Q: What are the two sequences?

A: The target is the ribosome maturation factor RimM: MAEVLVGRIGRPHGIRGEVTVEVRTDDPQARFAAGSVLFTDPAAAGPLRVEGSRMSGQIRLVAFAGVSDRDGAEALRGLRLLVDTDDLPQSQDPDEYYDHQLIGLTVRDRSGAVLGEITDVLHPPAAPVLQVGTEAGEVLVPFVAAIVPEVDVAGGFCVVDPPEGMFSPQADPDDAPDAADPG

The starting minibinder is: MSRVLELILRYEEDLKKSVPSDRVRRPEYDEDIAEHVLGVVAYEGYRRGRLSLEDAERFVERYEELVR

All structures and binding outcomes here are computed, with none measured experimentally.

Q: Where does the binder sit?

A: Its short strand, positions 23 to 25, pairs with the target strand around Y97, amid acidic target residues such as D26, D93 and D95. Its second helix lies across a largely nonpolar target surface including L140, P142 and P163. Its first helix and the following loop meet target H123 and P125.

Q: What comes of R to A at position 23, R to K at 25, I to M at 33 and L to F at 51?

A: In the binder's strand, R23 forms a salt bridge with target D26, and R25 with target D93. In its loops, I33 touches target V144 and L51 has no steady partner. Predicted binding is about the same, so the parent sequence stays. Both salt bridges go, A23 and K25 rest against target E96, and M33 and F51 only graze the target. Neither bridge seems essential.

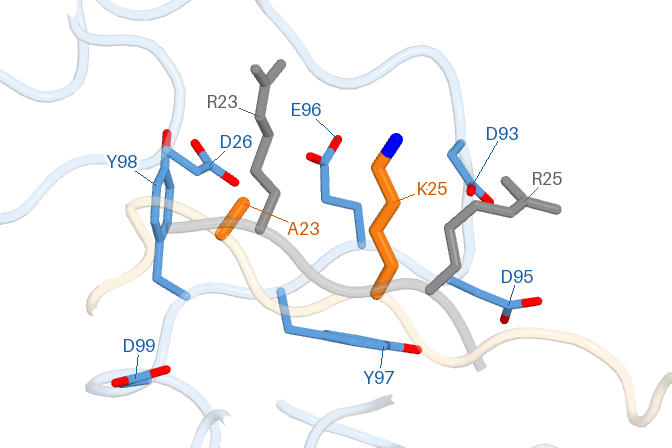
R to A at position 23 and R to K at 25 near target D26, D93 and E96, with old side chains gray, new ones orange and target residues blue. Throughout, dashed lines are the polar contacts of just the one model drawn; a bond that most other predictions lack is treated as absent in the text.

Q: And Y to E at position 11, with E to P at 44?

A: Y11, in the first helix, brushes target V129 and L140. E44, in the second, lies against target V139, L140 and M166. The pair leaves predicted binding essentially unchanged and is not kept. E11 has no steady contact and P44 retains only L140, suggesting that the original side chains contribute little.

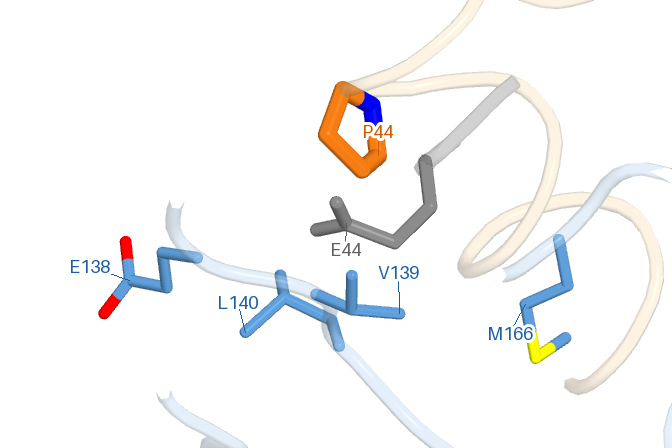
E to P at position 44, with target V139, L140 and M166.

Q: What about D to Y at position 14, V to I at 24, R to I at 25 and L to I at 51?

A: Binder D14 touches target P125. V24 pairs its backbone with target Y97 and nestles against H123, P128 and F143, while R25 bridges to target D93 and L51 is free. Predicted binding is weaker, and the set is dropped. No reliable bound arrangement emerges, so contacts cannot identify the cause.

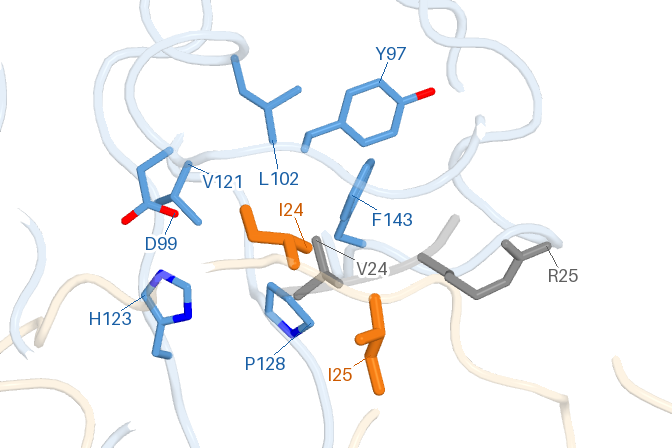
V to I at position 24 and R to I at 25, with target Y97, H123, P128 and F143.

Q: How do E to S at position 44 and L to K at 66 fare?

A: E44 lies against target V139, L140 and M166, while L66, in the third helix, has no steady contact. Predicted binding is stronger, and this becomes the parent sequence. S44 hydrogen-bonds to the backbone of target L140, and binder V41 and R50 gain contacts. A small, uncharged side chain may let the helix settle closer. K66 stays off the target, but its share cannot be separated.

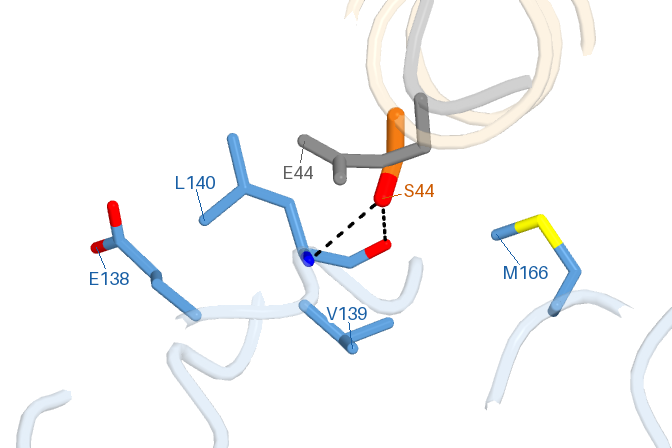
E to S at position 44, with target E138, V139, L140 and M166.

Q: What does K to F at position 17 do?

A: K17, in the loop after the first helix, leans on target P125. Predicted binding is much weaker, so lysine stays. The model cannot place this binder with confidence, leaving the reason open, though a rigid ring may fit poorly where a flexible chain lay.

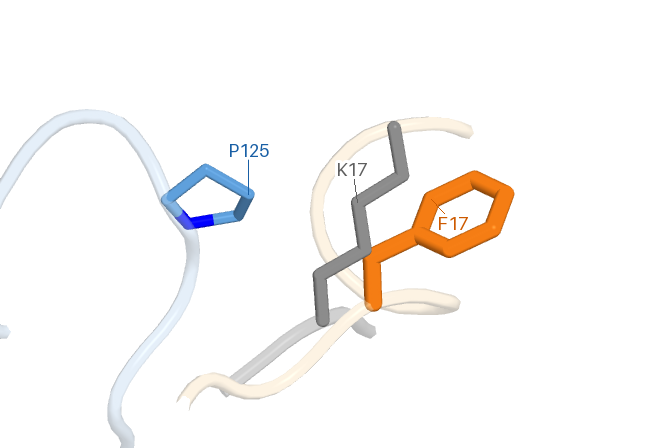
K to F at position 17, beside target P125.

Q: And R to Y at position 23?

A: R23 bridges to target D26 and touches E96 and Y98. This round gives weaker predicted binding and is set aside. Y23 hydrogen-bonds to target Y98 and the backbone of P89, while binder D22 loses its backbone bond to target D99. That bond and the salt bridge also vanish in the alanine variant without evident cost, so the ring's bulk is a likelier cause.

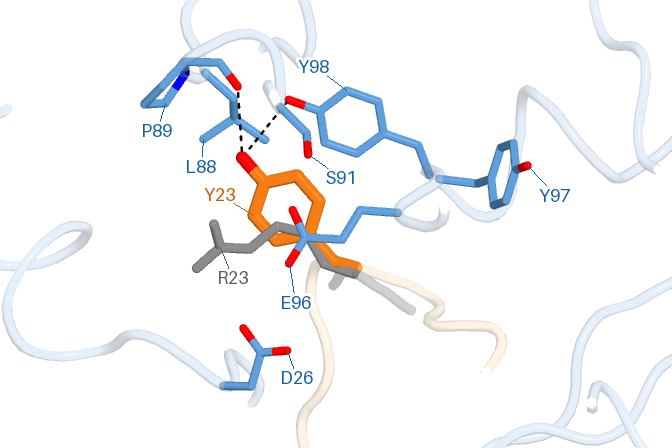
R to Y at position 23, with target D26, P89 and Y98.

Q: What follows from Y to F at position 11, V to I at 19, P to M at 27 and D to F at 32?

A: Y11 and D32 have no steady partners in this parent. In the binder's loops, V19 touches target H123 and P125, and P27 touches target V144 and bonds to the A145 backbone. Together they make predicted binding stronger, and all are carried forward.

F11 rests on target V129 and L140, I19 keeps a backbone bond to H123, and F32 stays free. M27 reaches target P128 and adds a backbone bond to F143, plausibly because methionine has the amide hydrogen that proline lacks. Better nonpolar packing may also help, but no mutation is isolated.

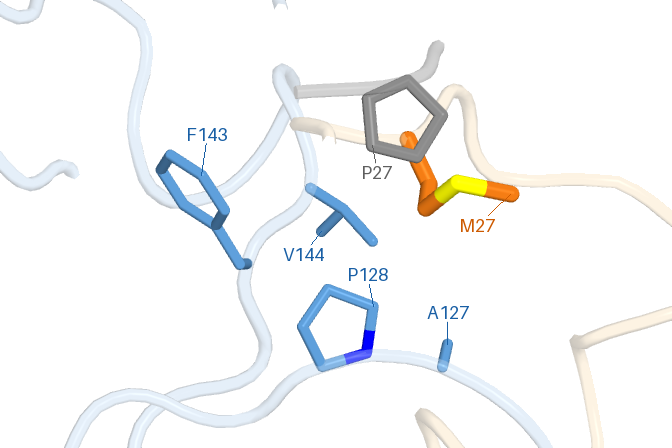
P to M at position 27, with target P128, F143 and V144.

Q: What about D to N at position 30?

A: Binder D30 sits in a loop with no steady target contact. Predicted binding holds level, and the parent sequence stays. N30 finds no partner either, so this charge probably matters little.

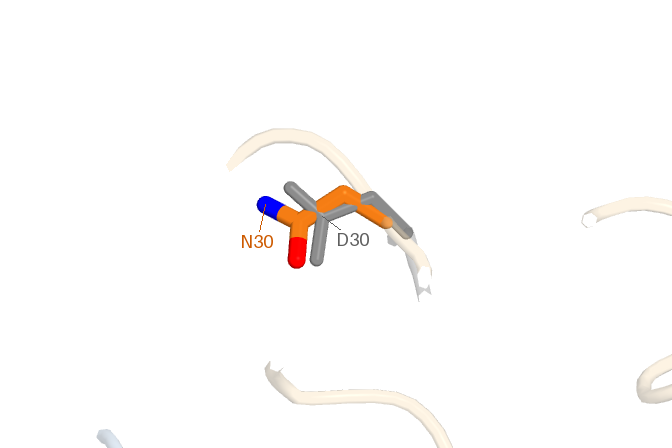
D to N at position 30, with no target residue near enough to draw.

Q: And S to Q at position 18?

A: This binder loop serine only grazes target H123. Predicted binding comes out stronger, and Q18 joins the parent sequence. It lies against target L122 and H123 and hydrogen-bonds to the H123 backbone. Its longer side chain probably spans a gap that serine cannot.

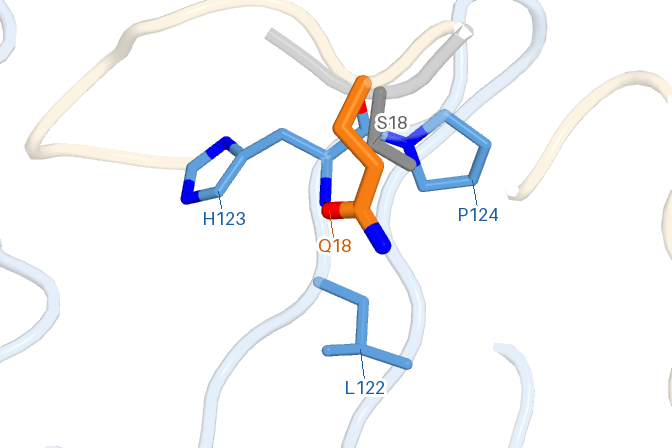
S to Q at position 18, with target L122, H123 and P124.

Q: How do D to P at position 22 and V to Y at 67 fare?

A: D22, just before the binder's strand, touches target Y98, bonds to the D99 backbone and sits near the like charge of target D26. V67, in the third helix, is free. The pair is dropped, with much weaker predicted binding. P22 keeps the backbone bond but leaves Y98, Y67 reaches target A146, and binder Q18 and S21 lose packing. Proline may distort the loop, though either mutation could be responsible.

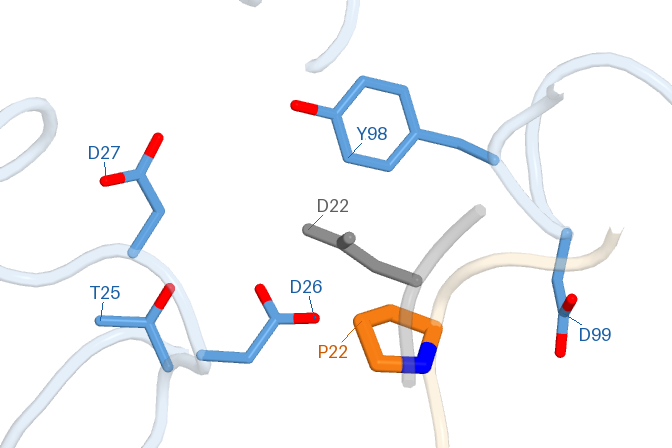
D to P at position 22, with target D26, Y98 and D99.

Q: What of V to A at position 37 with R to V at 50?

A: V37, in the second helix, sits on target P142. Loop residue R50 bonds to the backbone of target E138 and touches V139 and Q170. Predicted binding becomes far weaker, and neither is kept. A37 still meets P142, but V50 touches only target A171. Lost reach and hydrogen bonding at 50, or thinner packing at 37, could explain it.

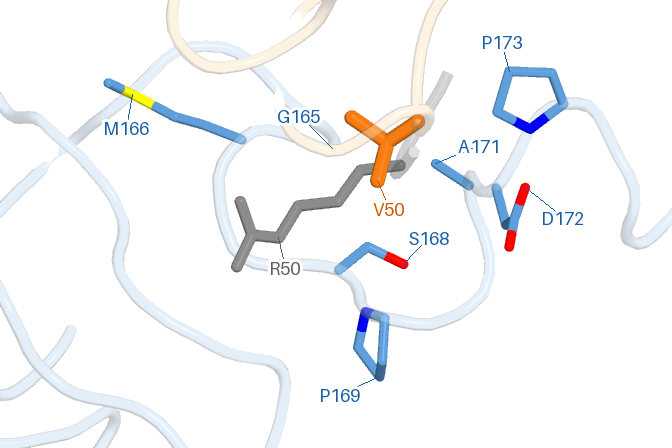
R to V at position 50, with target M166, S168 and A171.

Q: And K to V at position 17, R to V at 26, Y to L at 29 and S to M at 44?

A: Binder K17 touches target P125, Y29 skims V144 and A146, and S44 bonds to the L140 backbone. R26, just past the binder's strand, bridges to target D95, lies along F143 to A145, and bonds to the backbones of V148 and P149.

Weaker predicted binding rules the set out. V17 keeps P125 and L29 skims A146. V26 loses the salt bridge and the bonds to V148 and P149, while M44 trades its hydrogen bond for packing. These polar losses are plausible causes, though none is isolated.

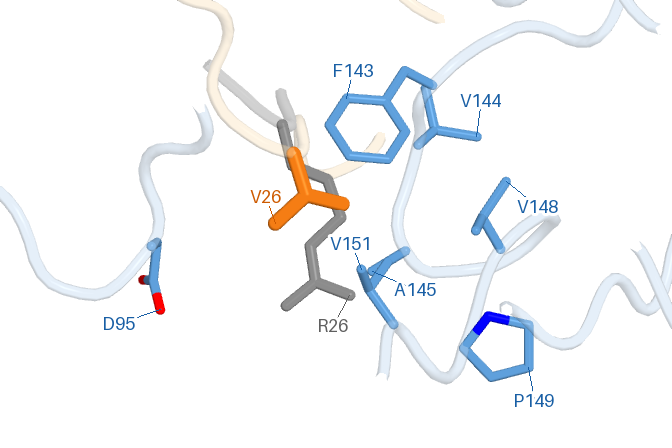
R to V at position 26, with target D95, F143, V148 and P149.

Q: What does V to Y at position 67 do alone?

A: V67 has no steady target contact. With tyrosine, predicted binding is weaker, so valine stays. Y67 reaches target A146, but binder V41 leaves target P142, R50 loses its bond to E138, and L51 leaves G165. The ring may nudge the helices away from better contacts.

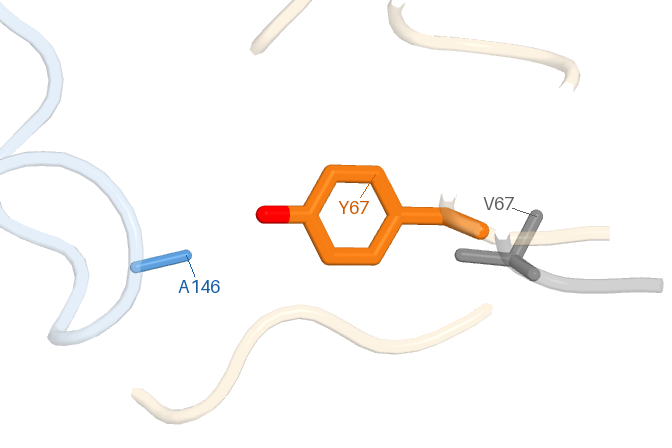
V to Y at position 67, beside target A146.

Q: What about R to M at position 26 with V to I at 37?

A: Binder R26 links target D95 with the V148 and P149 backbones, and V37 sits on target P142. The result is much weaker predicted binding, and the parent sequence stands. M26 preserves arginine's packing but loses its salt bridge and side-chain hydrogen bonds, suggesting that shape alone is insufficient. I37 adds target V144 and could also contribute through crowding.

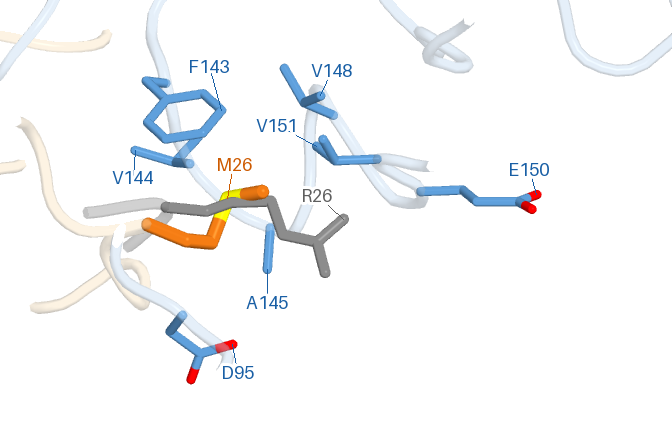
R to M at position 26, with target D95, F143 and V148.

Q: And R to P at position 26?

A: Besides its side-chain contacts, R26 pairs its backbone with target D95. Predicted binding is far weaker, so arginine remains. P26 touches only target F143. Lacking both a charged tip and an amide hydrogen, proline probably undoes side-chain and backbone anchoring together.

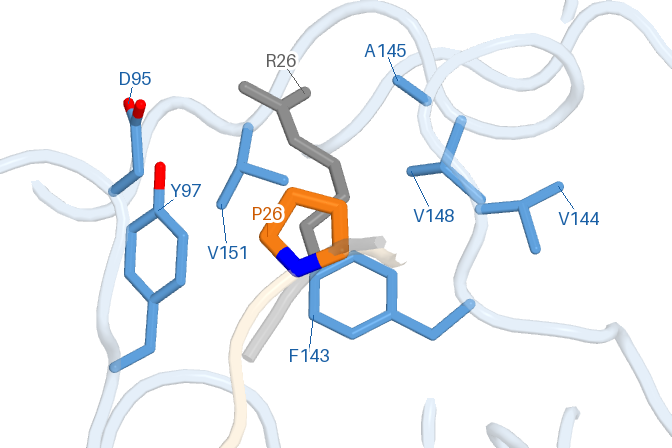
R to P at position 26, with target D95, F143 and V148.

Q: What comes of V to P at position 24 and L to I at 51?

A: Binder V24 pairs with the backbone of target Y97 and sits against V121, P128 and F143, while L51 touches target G165. Predicted binding turns out weaker, and both are discarded. I51 keeps G165, but P24 loses the pairing and lies against target S91, E96 and Y98 instead. A disrupted strand is the likelier cause.

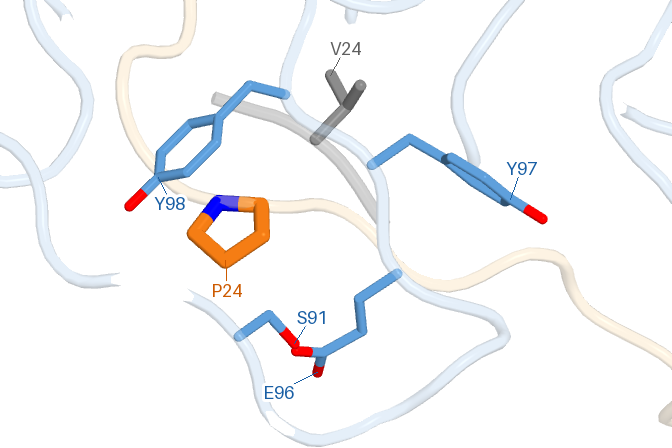
V to P at position 24, with target S91, E96 and Y98 and the old binder laid onto the new pose.

Q: And D to P at position 22 alone?

A: D22 touches target Y98 and bonds to the D99 backbone, close to target D26. Proline makes predicted binding much weaker and is not kept. P22 touches target A30 and loses those contacts, while binder Q18 leaves target L122 and S21 leaves H123. This mutation suffices for a large loss, probably by constraining the loop leading into the strand.

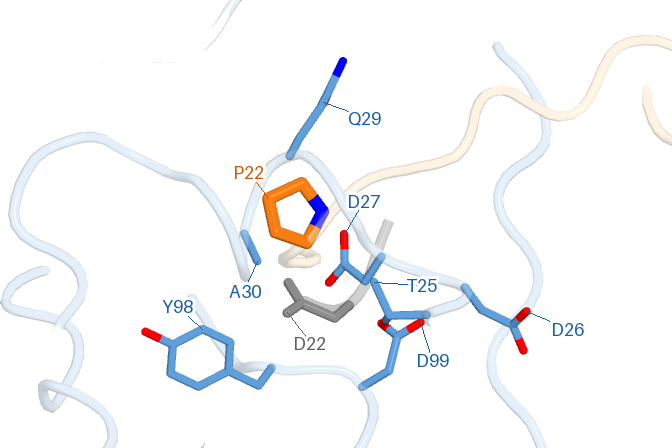
D to P at position 22, with target D26, A30, Y98 and D99.

Q: Which design is best overall?

A: The parent sequence carrying F11, Q18, I19, M27, F32, S44 and K66. Its predicted binding is far stronger than the start's, and its interface is modelled with confidence: MSRVLELILRFEEDLKKQIPSDRVRRMEYDEFIAEHVLGVVAYSGYRRGRLSLEDAERFVERYEEKVR

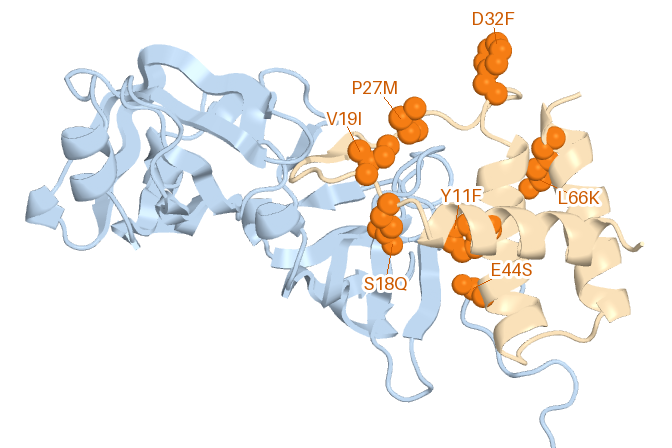
The whole final complex, with the target pale blue, the binder pale orange and side chains that differ from the start as orange spheres.

Q: What does this target want from a binder?

A: The predictions favor backbone pairing along binder positions 22 to 27, with valine at 24 against target V121, P128 and F143, and arginine at 26 joining target D95 to the V148 and P149 backbones. Glutamine at 18 adds a bond to target H123. Nonpolar F11, V37, V40 and V41 cover the patch around target L140 and P142, edged by backbone hydrogen bonds from binder S44 and R50. Support for F11, M27, S44 and R50 comes only from combined mutations.

The predictions disfavor proline at 22, 26 and probably 24, nonpolar replacements at 26, and aromatic rings at 17, 23 and 67, even where a ring gains a contact of its own.